# Mutating a 64-residue minibinder against an RrF2 family transcriptional regulator

The target is an RrF2 family transcriptional regulator from Hyphomicrobiales.

Target sequence: MISQRSRYALKALIHLARLGPGAARSTRLIAQNEQIPAAFLEQIMLDLKRAGFVSSKRGKEGGYQLDKLPEKLTLATILRQIDGPVAPLPCLSRTAYRRCEDCGDEATCGLRAILSETHEATLAILEKRTLAEAIARADLNSSELGAFGQDVFAGAFI

Starting binder, the first "best design so far": GQYYIGDVLDERAEEYGYDADGITDDEFDEFMYEHRDDYDFMNFTLADYEDLARRFVEFLRRNR

All structures and binding effects here are computed from models; nothing has been tested at the bench.

## 1. Glutamate in place of Gln2 and Met42

Change: glutamate in place of Gln2 and of Met42, both in binder loops. Predicted effect on the binder's hold on the target: neither tighter nor looser, so the best design so far stays as it is. Gln2 packed against target Ala38, and Glu2 has no steady contact. Met42 sat among target Gln4, Tyr8, Pro37 and Phe40, while Glu42 keeps only Phe40. A charged side chain is probably a poorer fit for that largely nonpolar pocket, yet the predicted binding doesn't show a cost. The contacts don't explain why.

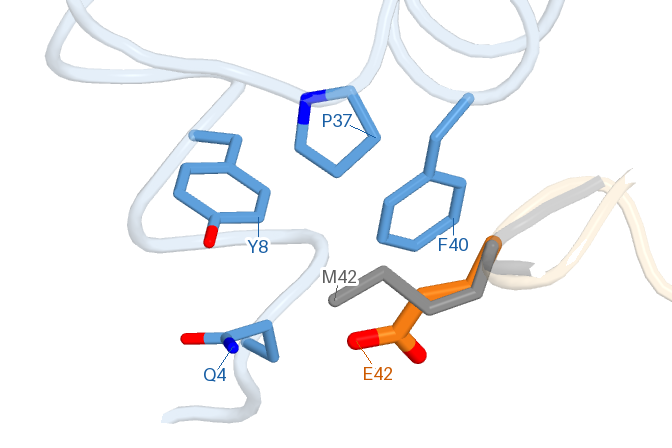
Glutamate in place of Met42, with the old side chain gray, the new one orange, and target Gln4, Tyr8, Pro37 and Phe40 blue. Only one of the repeated predictions is pictured each time, with dashes for its possible hydrogen bonds; only those that persist from model to model count as bonds in the text.

## 2. Tyrosine in place of Ile23, arginine in place of Tyr33

The entry for this pair, one mutation in a loop and one in helix 2, lists its predicted effect on binding as unfavorable, and neither is kept. Ile23 made a backbone hydrogen bond to target Arg58, which Tyr23 lacks. Tyr33 packed on target Leu46 and Arg50, whereas Arg33 sits close to Arg50 with the same charge. That repulsion likely hurts, but the two mutations came together, so the blame can't be divided.

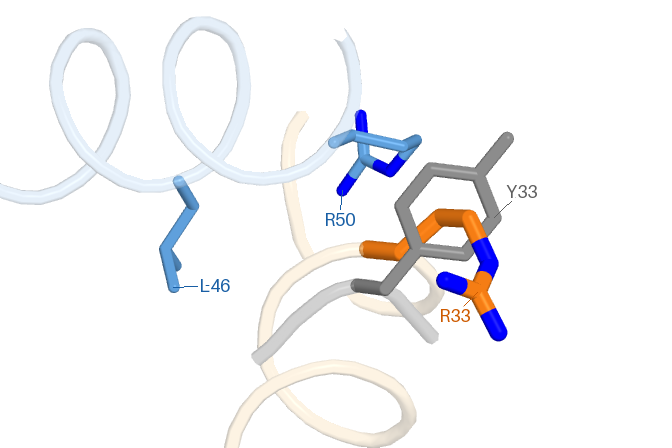
Arginine in place of Tyr33, with target Leu46 and Arg50.

## 3. Proline in place of Asp29

Basically, proline in place of Asp29, in helix 2, is predicted to push binding sharply downward, and Asp29 stays. Asp29 packs on target Leu46 and Lys49 and forms a salt bridge with Lys49. With proline the model no longer settles on a trustworthy placement, so there are no new contacts to read. Proline has no charge to offer Lys49 and tends to disrupt helices; either could contribute.

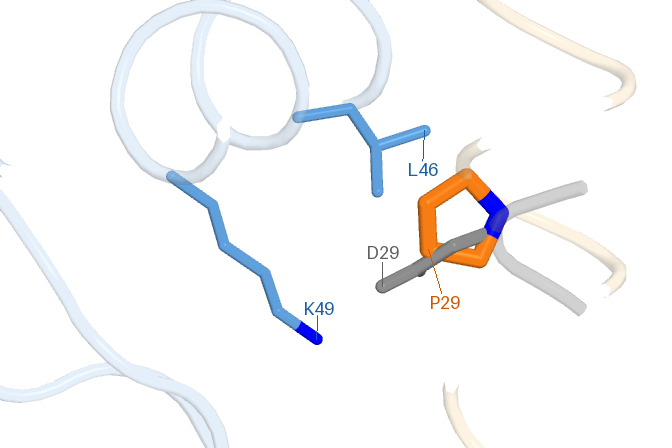
Proline in place of Asp29, with target Leu46 and Lys49.

## 4. Lysine in place of Tyr33, asparagine in place of Phe41

Introducing lysine in place of Tyr33 and asparagine in place of Phe41 is predicted to decrease the binder's affinity for the target by a large margin, so both are dropped. Tyr33 packed on target Leu46 and Arg50. Phe41, in a loop, packed on target Ala39, Phe40 and Gln43 and shared a backbone hydrogen bond with Phe40. The variant's placement is too uncertain to interpret. Losing two aromatic rings at once is a plausible cause, though the pair hides which matters more.

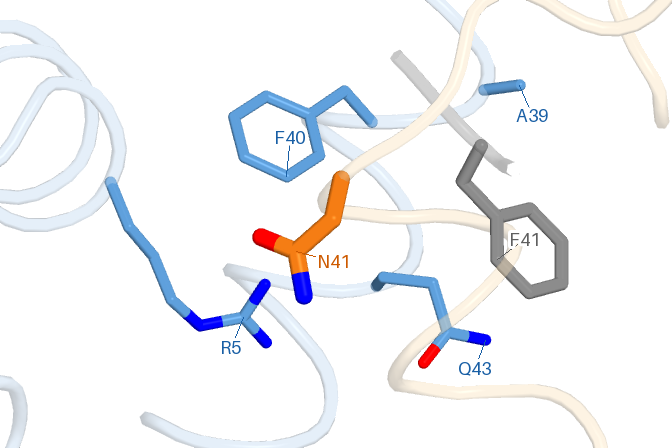
Asparagine in place of Phe41, the variant laid onto the earlier design's pose, with target Arg5, Ala39, Phe40 and Gln43.

## 5. Tyrosine in place of Met32

Assuming the binder acquires tyrosine in place of Met32, in helix 2, the complex with the target is predicted to be less stable, and Met32 remains. The contacts alone would suggest otherwise: Met32 only grazes target Gln43 and Leu46, while Tyr32 packs on both and hydrogen-bonds to the backbone of Gln43. Elsewhere, Tyr4 loses its hydrogen bond to target Gln32 and Asp29 loses its packing on Leu46. Those losses may offset the gain, but that is only a guess.

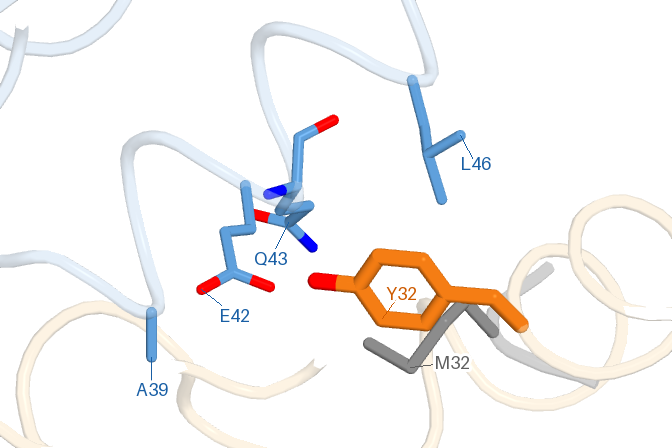
Tyrosine in place of Met32, with target Ala39, Glu42, Gln43 and Leu46.

## 6. Glutamate in place of Phe41

Change: glutamate in place of Phe41. Predicted effect on the binder's hold on the target: much looser, so Phe41 is retained. This time the position is tested alone. Phe41's packing on target Ala39, Phe40 and Gln43 has no readable replacement, because the model isn't sure where the variant sits. A negative charge is probably a poor substitute for an aromatic ring beside Phe40.

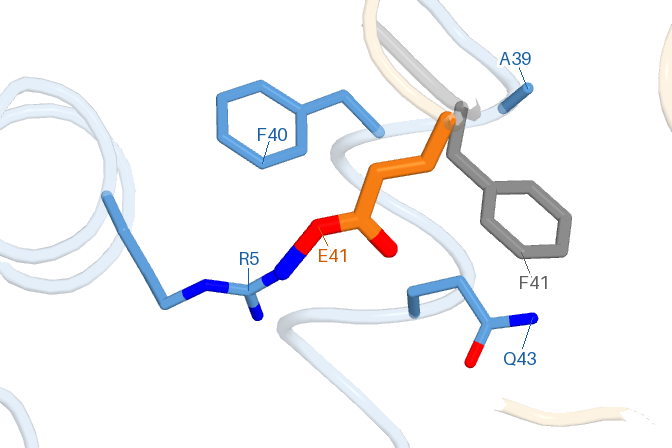
Glutamate in place of Phe41, with target Arg5, Ala39, Phe40 and Gln43.

## 7. Valine in place of Ile23, tyrosine in place of Met32

The entry for valine in place of Ile23 with tyrosine in place of Met32 lists its predicted effect on binding as strongly unfavorable, and neither is adopted. Ile23 offered its backbone to target Arg58, and Met32 lay lightly near target Gln43 and Leu46. The new pose is unreliable, so the contacts don't say why. Tyr32 alone was also predicted to be worse, but by less; valine's own share remains untested.

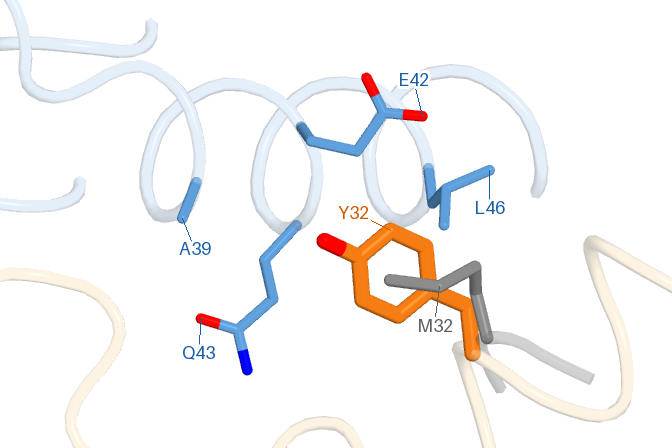
Tyrosine in place of Met32 in the double variant, with target Ala39, Glu42, Gln43 and Leu46.

## 8. Leucine in place of Phe41

Basically, leucine in place of Phe41 is predicted to push binding downward, so the phenylalanine stays. Leu41 still packs on target Ala39, Phe40 and Gln43, but the backbone hydrogen bond with Phe40 is gone, as is the one from Ile23 to Arg58. Leucine is greasy but not aromatic, which suggests that hydrophobicity alone isn't enough here.

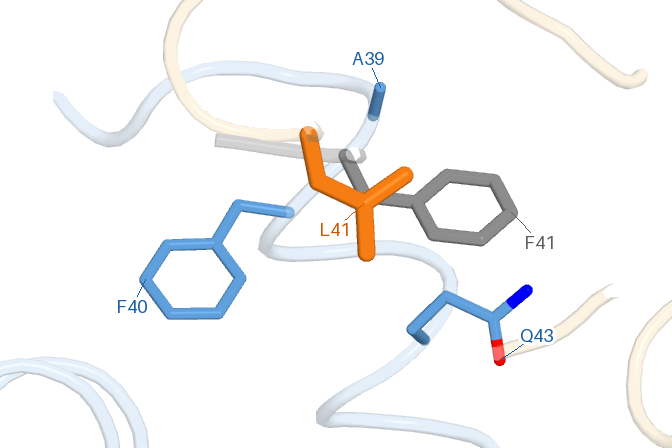
Leucine in place of Phe41, with target Ala39, Phe40 and Gln43.

## 9. Arginine in place of Glu34

Introducing arginine in place of Glu34, in helix 2, is predicted to increase the binder's affinity for the target. Arg34 is carried forward in the new best design so far. Neither the old glutamate nor the new arginine has a steady contact with the target, and no other contact changes. The mutation reverses a charge, but the contacts don't explain the gain.

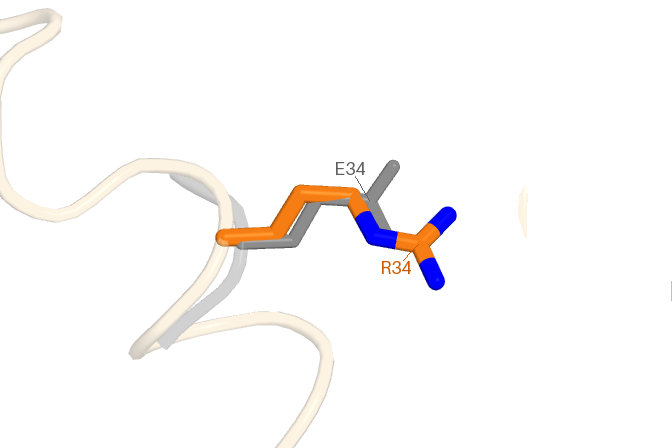
Arginine in place of Glu34, with no target residue close enough to be drawn.

## 10. Valine in place of Phe41

Assuming the binder acquires valine in place of Phe41, the complex with the target is predicted to be far less stable, so Phe41 stays in the Arg34 design. Val41 touches the same target residues, Ala39, Phe40 and Gln43, but loses the backbone hydrogen bond with Phe40. As with leucine, a nonpolar side chain without a ring seems insufficient, and valine is smaller still.

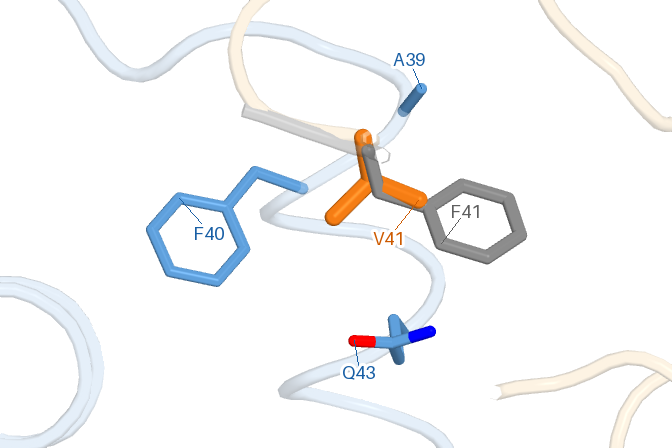
Valine in place of Phe41, with target Ala39, Phe40 and Gln43.

## 11. Valine in place of Asp29

Change: valine in place of Asp29. Predicted effect on the binder's hold on the target: much looser, so Asp29 is kept. Asp29 packs on target Leu46 and makes a salt bridge with Lys49. Val29 packs on Lys49 and Arg50 instead, but has no polar group to pair with either charge. That is the likely weakness, even though the binder gains a few contacts with target Glu42 elsewhere.

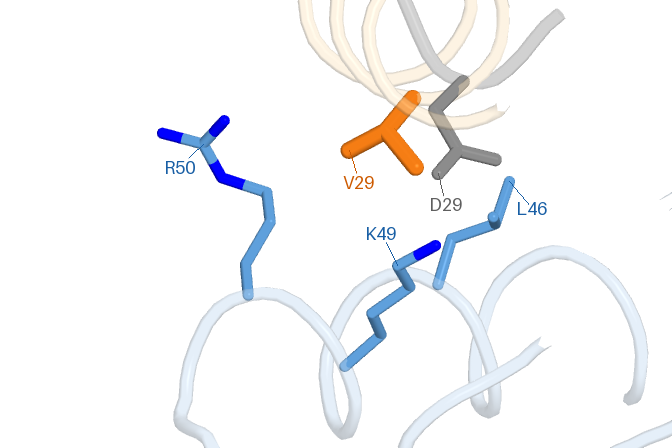
Valine in place of Asp29, with target Leu46, Lys49 and Arg50.

## 12. Asparagine in place of Asp29, phenylalanine in place of Tyr33

The entry for asparagine in place of Asp29 with phenylalanine in place of Tyr33 lists its predicted effect on binding as strongly unfavorable, and both are dropped. Asn29 still packs on target Leu46 but loses the salt bridge with Lys49, as expected of a neutral side chain. Phe33 packs on target Arg50 just as Tyr33 did. The visible loss is therefore at 29, though the pairing prevents a firm verdict.

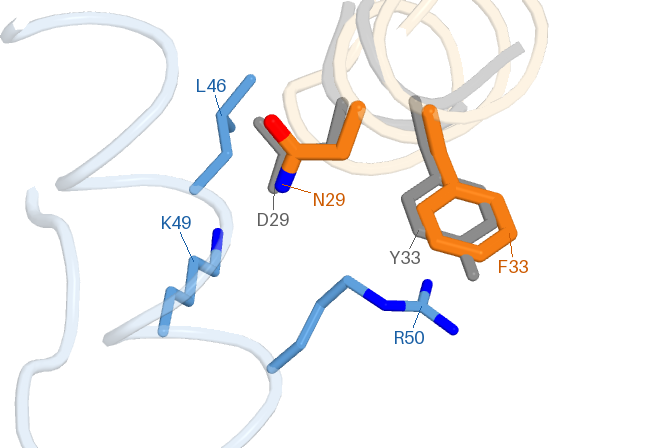
Asparagine in place of Asp29 and phenylalanine in place of Tyr33, with target Leu46, Lys49 and Arg50.

## 13. Tryptophan in place of Asp25

Basically, tryptophan in place of Asp25, in helix 2, is predicted to push binding sharply downward, and Asp25 remains. The aspartate's side chain hydrogen-bonds to the backbone of target Arg58. Trp25 packs more widely, on target Ser56, Lys57, Arg58 and Tyr64, but that bond disappears, as does Asp29's salt bridge with Lys49. Extra surface probably doesn't repay the lost acid next to basic residues.

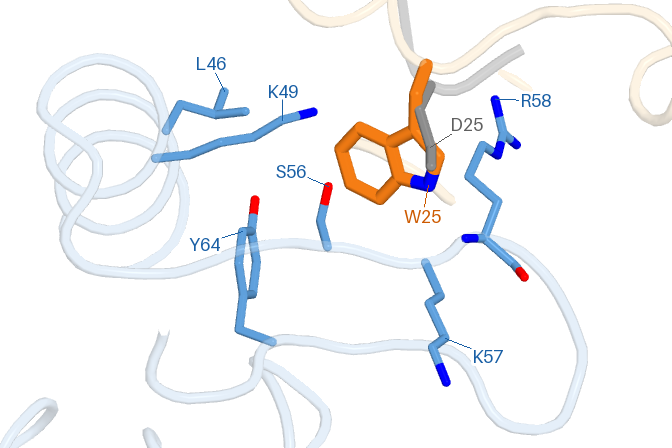
Tryptophan in place of Asp25, with target Leu46, Lys49, Ser56, Lys57, Arg58 and Tyr64.

## 14. Threonine in place of Asp29, tyrosine in place of Phe41

Introducing threonine in place of Asp29 and tyrosine in place of Phe41 is predicted to increase the binder's affinity for the target, and both enter the best design so far. Thr29 packs on target Leu46 and replaces the salt bridge to Lys49 with a hydrogen bond. Tyr41 keeps the packing on Ala39, Phe40 and Gln43 and the backbone bond with Phe40. Retaining the aromatic ring likely helps, but the pair shares the credit.

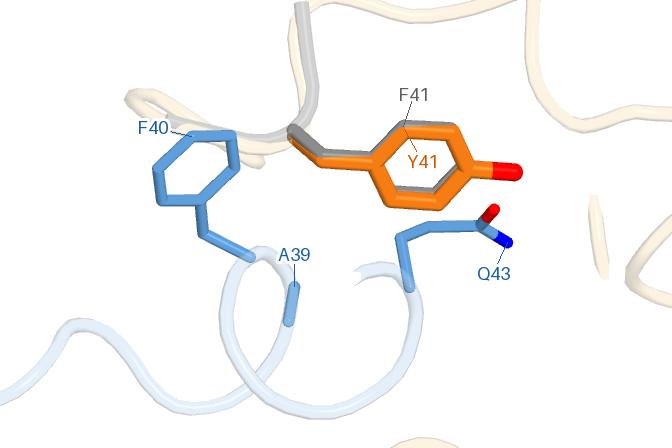
Tyrosine in place of Phe41, with target Ala39, Phe40 and Gln43.

## 15. Glutamate in place of Gly6 and Gly22, aspartate in place of Thr29

Assuming the binder acquires glutamate in place of Gly6 and Gly22, plus aspartate in place of Thr29, the complex with the target is predicted to be more stable. All three are carried forward. Glu6, in helix 1, forms a salt bridge with target Arg58, and its backbone bonds to Glu42. Glu22, in a loop, has no steady contact. Asp29 restores the salt bridge with Lys49. Opposite charges plausibly drive the gain, but the contributions aren't separated.

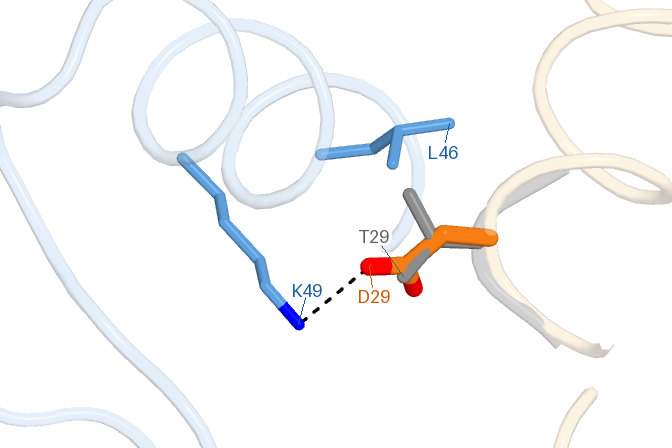
Aspartate in place of Thr29, with target Leu46 and Lys49.

## 16. Arginine in place of Phe28

Change: arginine in place of Phe28, in helix 2. Predicted effect on the binder's hold on the target: neither tighter nor looser, so Phe28 stays. Phe28 packs on target Arg58; Arg28 has no steady contact, plausibly because the like charges repel. Asp10's salt bridge with Arg58 also goes. The contacts don't explain why these losses carry no predicted penalty.

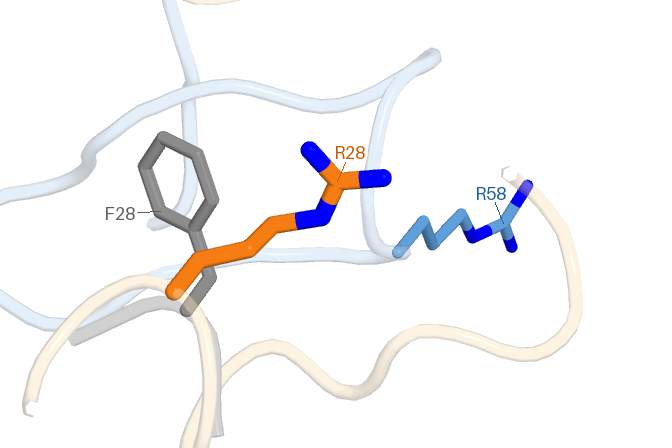
Arginine in place of Phe28, with target Arg58.

## 17. Lysine in place of Ile5

The entry for lysine in place of Ile5, in helix 1, lists its predicted effect on binding as strongly unfavorable, and Ile5 is retained. Ile5 packs on target Ala39 and Glu42, with a backbone hydrogen bond to Glu42. Lys5 keeps only the packing on Glu42, and Asp7's salt bridge with target Arg28 is lost. A charged chain is probably a poor match for Ala39, even with an acid nearby.

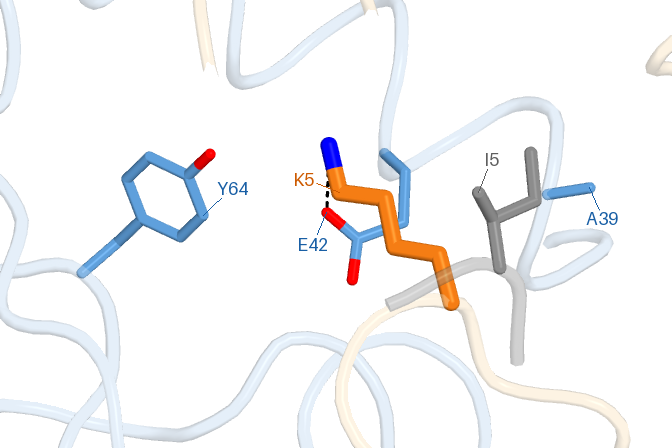
Lysine in place of Ile5, with target Ala39, Glu42 and Tyr64.

## 18. Arginine in place of Ile23, phenylalanine in place of Asp25

Basically, arginine in place of Ile23 with phenylalanine in place of Asp25 is predicted to push binding sharply downward, and neither is kept. Ile23 packs on target Arg58 and bonds to it through its backbone; Asp25 packs on Lys57 and Arg58 and bonds to Arg58's backbone. The variant has no dependable pose. Adding a positive charge and removing a negative one beside Lys57 and Arg58 is a likely problem, with the shares unknown.

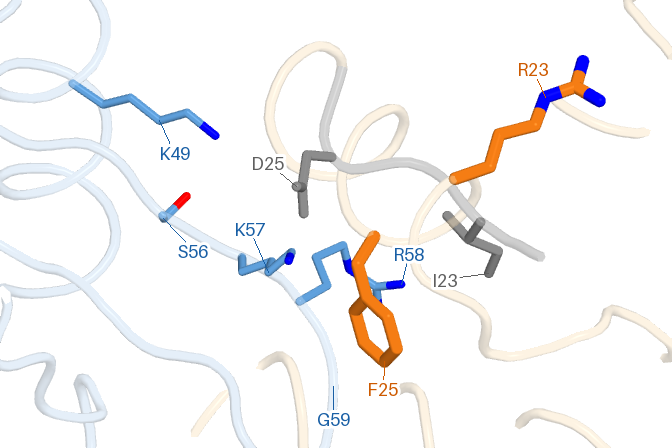
Phenylalanine in place of Asp25 and arginine in place of Ile23, the variant laid onto the earlier design's pose, with target Lys49, Ser56, Lys57, Arg58 and Gly59.

## The overall best design

The best design overall is the one from candidate 15, predicted to bind far better than the start. It differs from the start by Glu6, Glu22, Arg34 and Tyr41; position 29 is back to aspartate.

Final binder: GQYYIEDVLDERAEEYGYDADEITDDEFDEFMYRHRDDYDYMNFTLADYEDLARRFVEFLRRNR

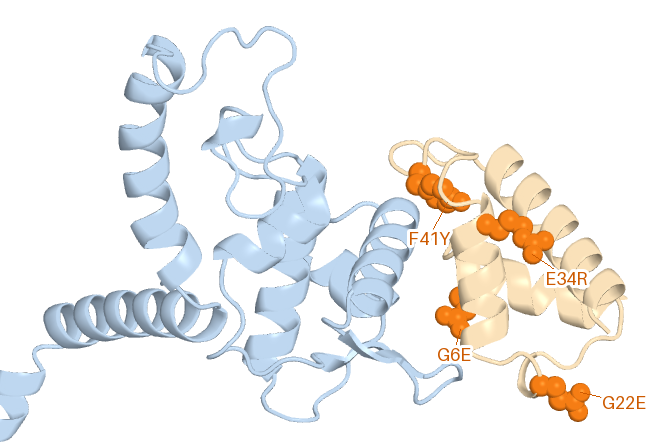
The whole final complex, target pale blue and binder pale orange, with the side chains that differ from the start as orange spheres.

## What this target wants from a binder

The predictions favor an aromatic residue at binder position 41, against target Ala39, Phe40 and Gln43. Glutamate, leucine and valine each fare worse there alone; tyrosine appears in an improved design, though alongside another mutation.

They also favor acids facing the target's basic patch. Asp25 suits Lys57 and Arg58, and a large aromatic in its place is costly. Position 29 needs a polar partner for Lys49: aspartate serves, threonine is tolerated in a paired change, and proline or valine is not. Glu6 looks useful against Arg58, but was never tested alone. Asp7 and Asp10, never mutated, make salt bridges with Arg28 and Arg58.

Position 5 favors a nonpolar side chain such as isoleucine over lysine. Tyr33 and Ile23 are best left alone, with some doubt, since their replacements were always tested in pairs. Met32 is preferred over tyrosine despite tyrosine's extra contacts.

Positions 28 and 42 look more forgiving, the latter judged only from a paired change. Arg34 helps for reasons the contacts don't show. Above all, avoid placing positive charge near Arg50 and Arg58, and don't assume that more contact means tighter predicted binding.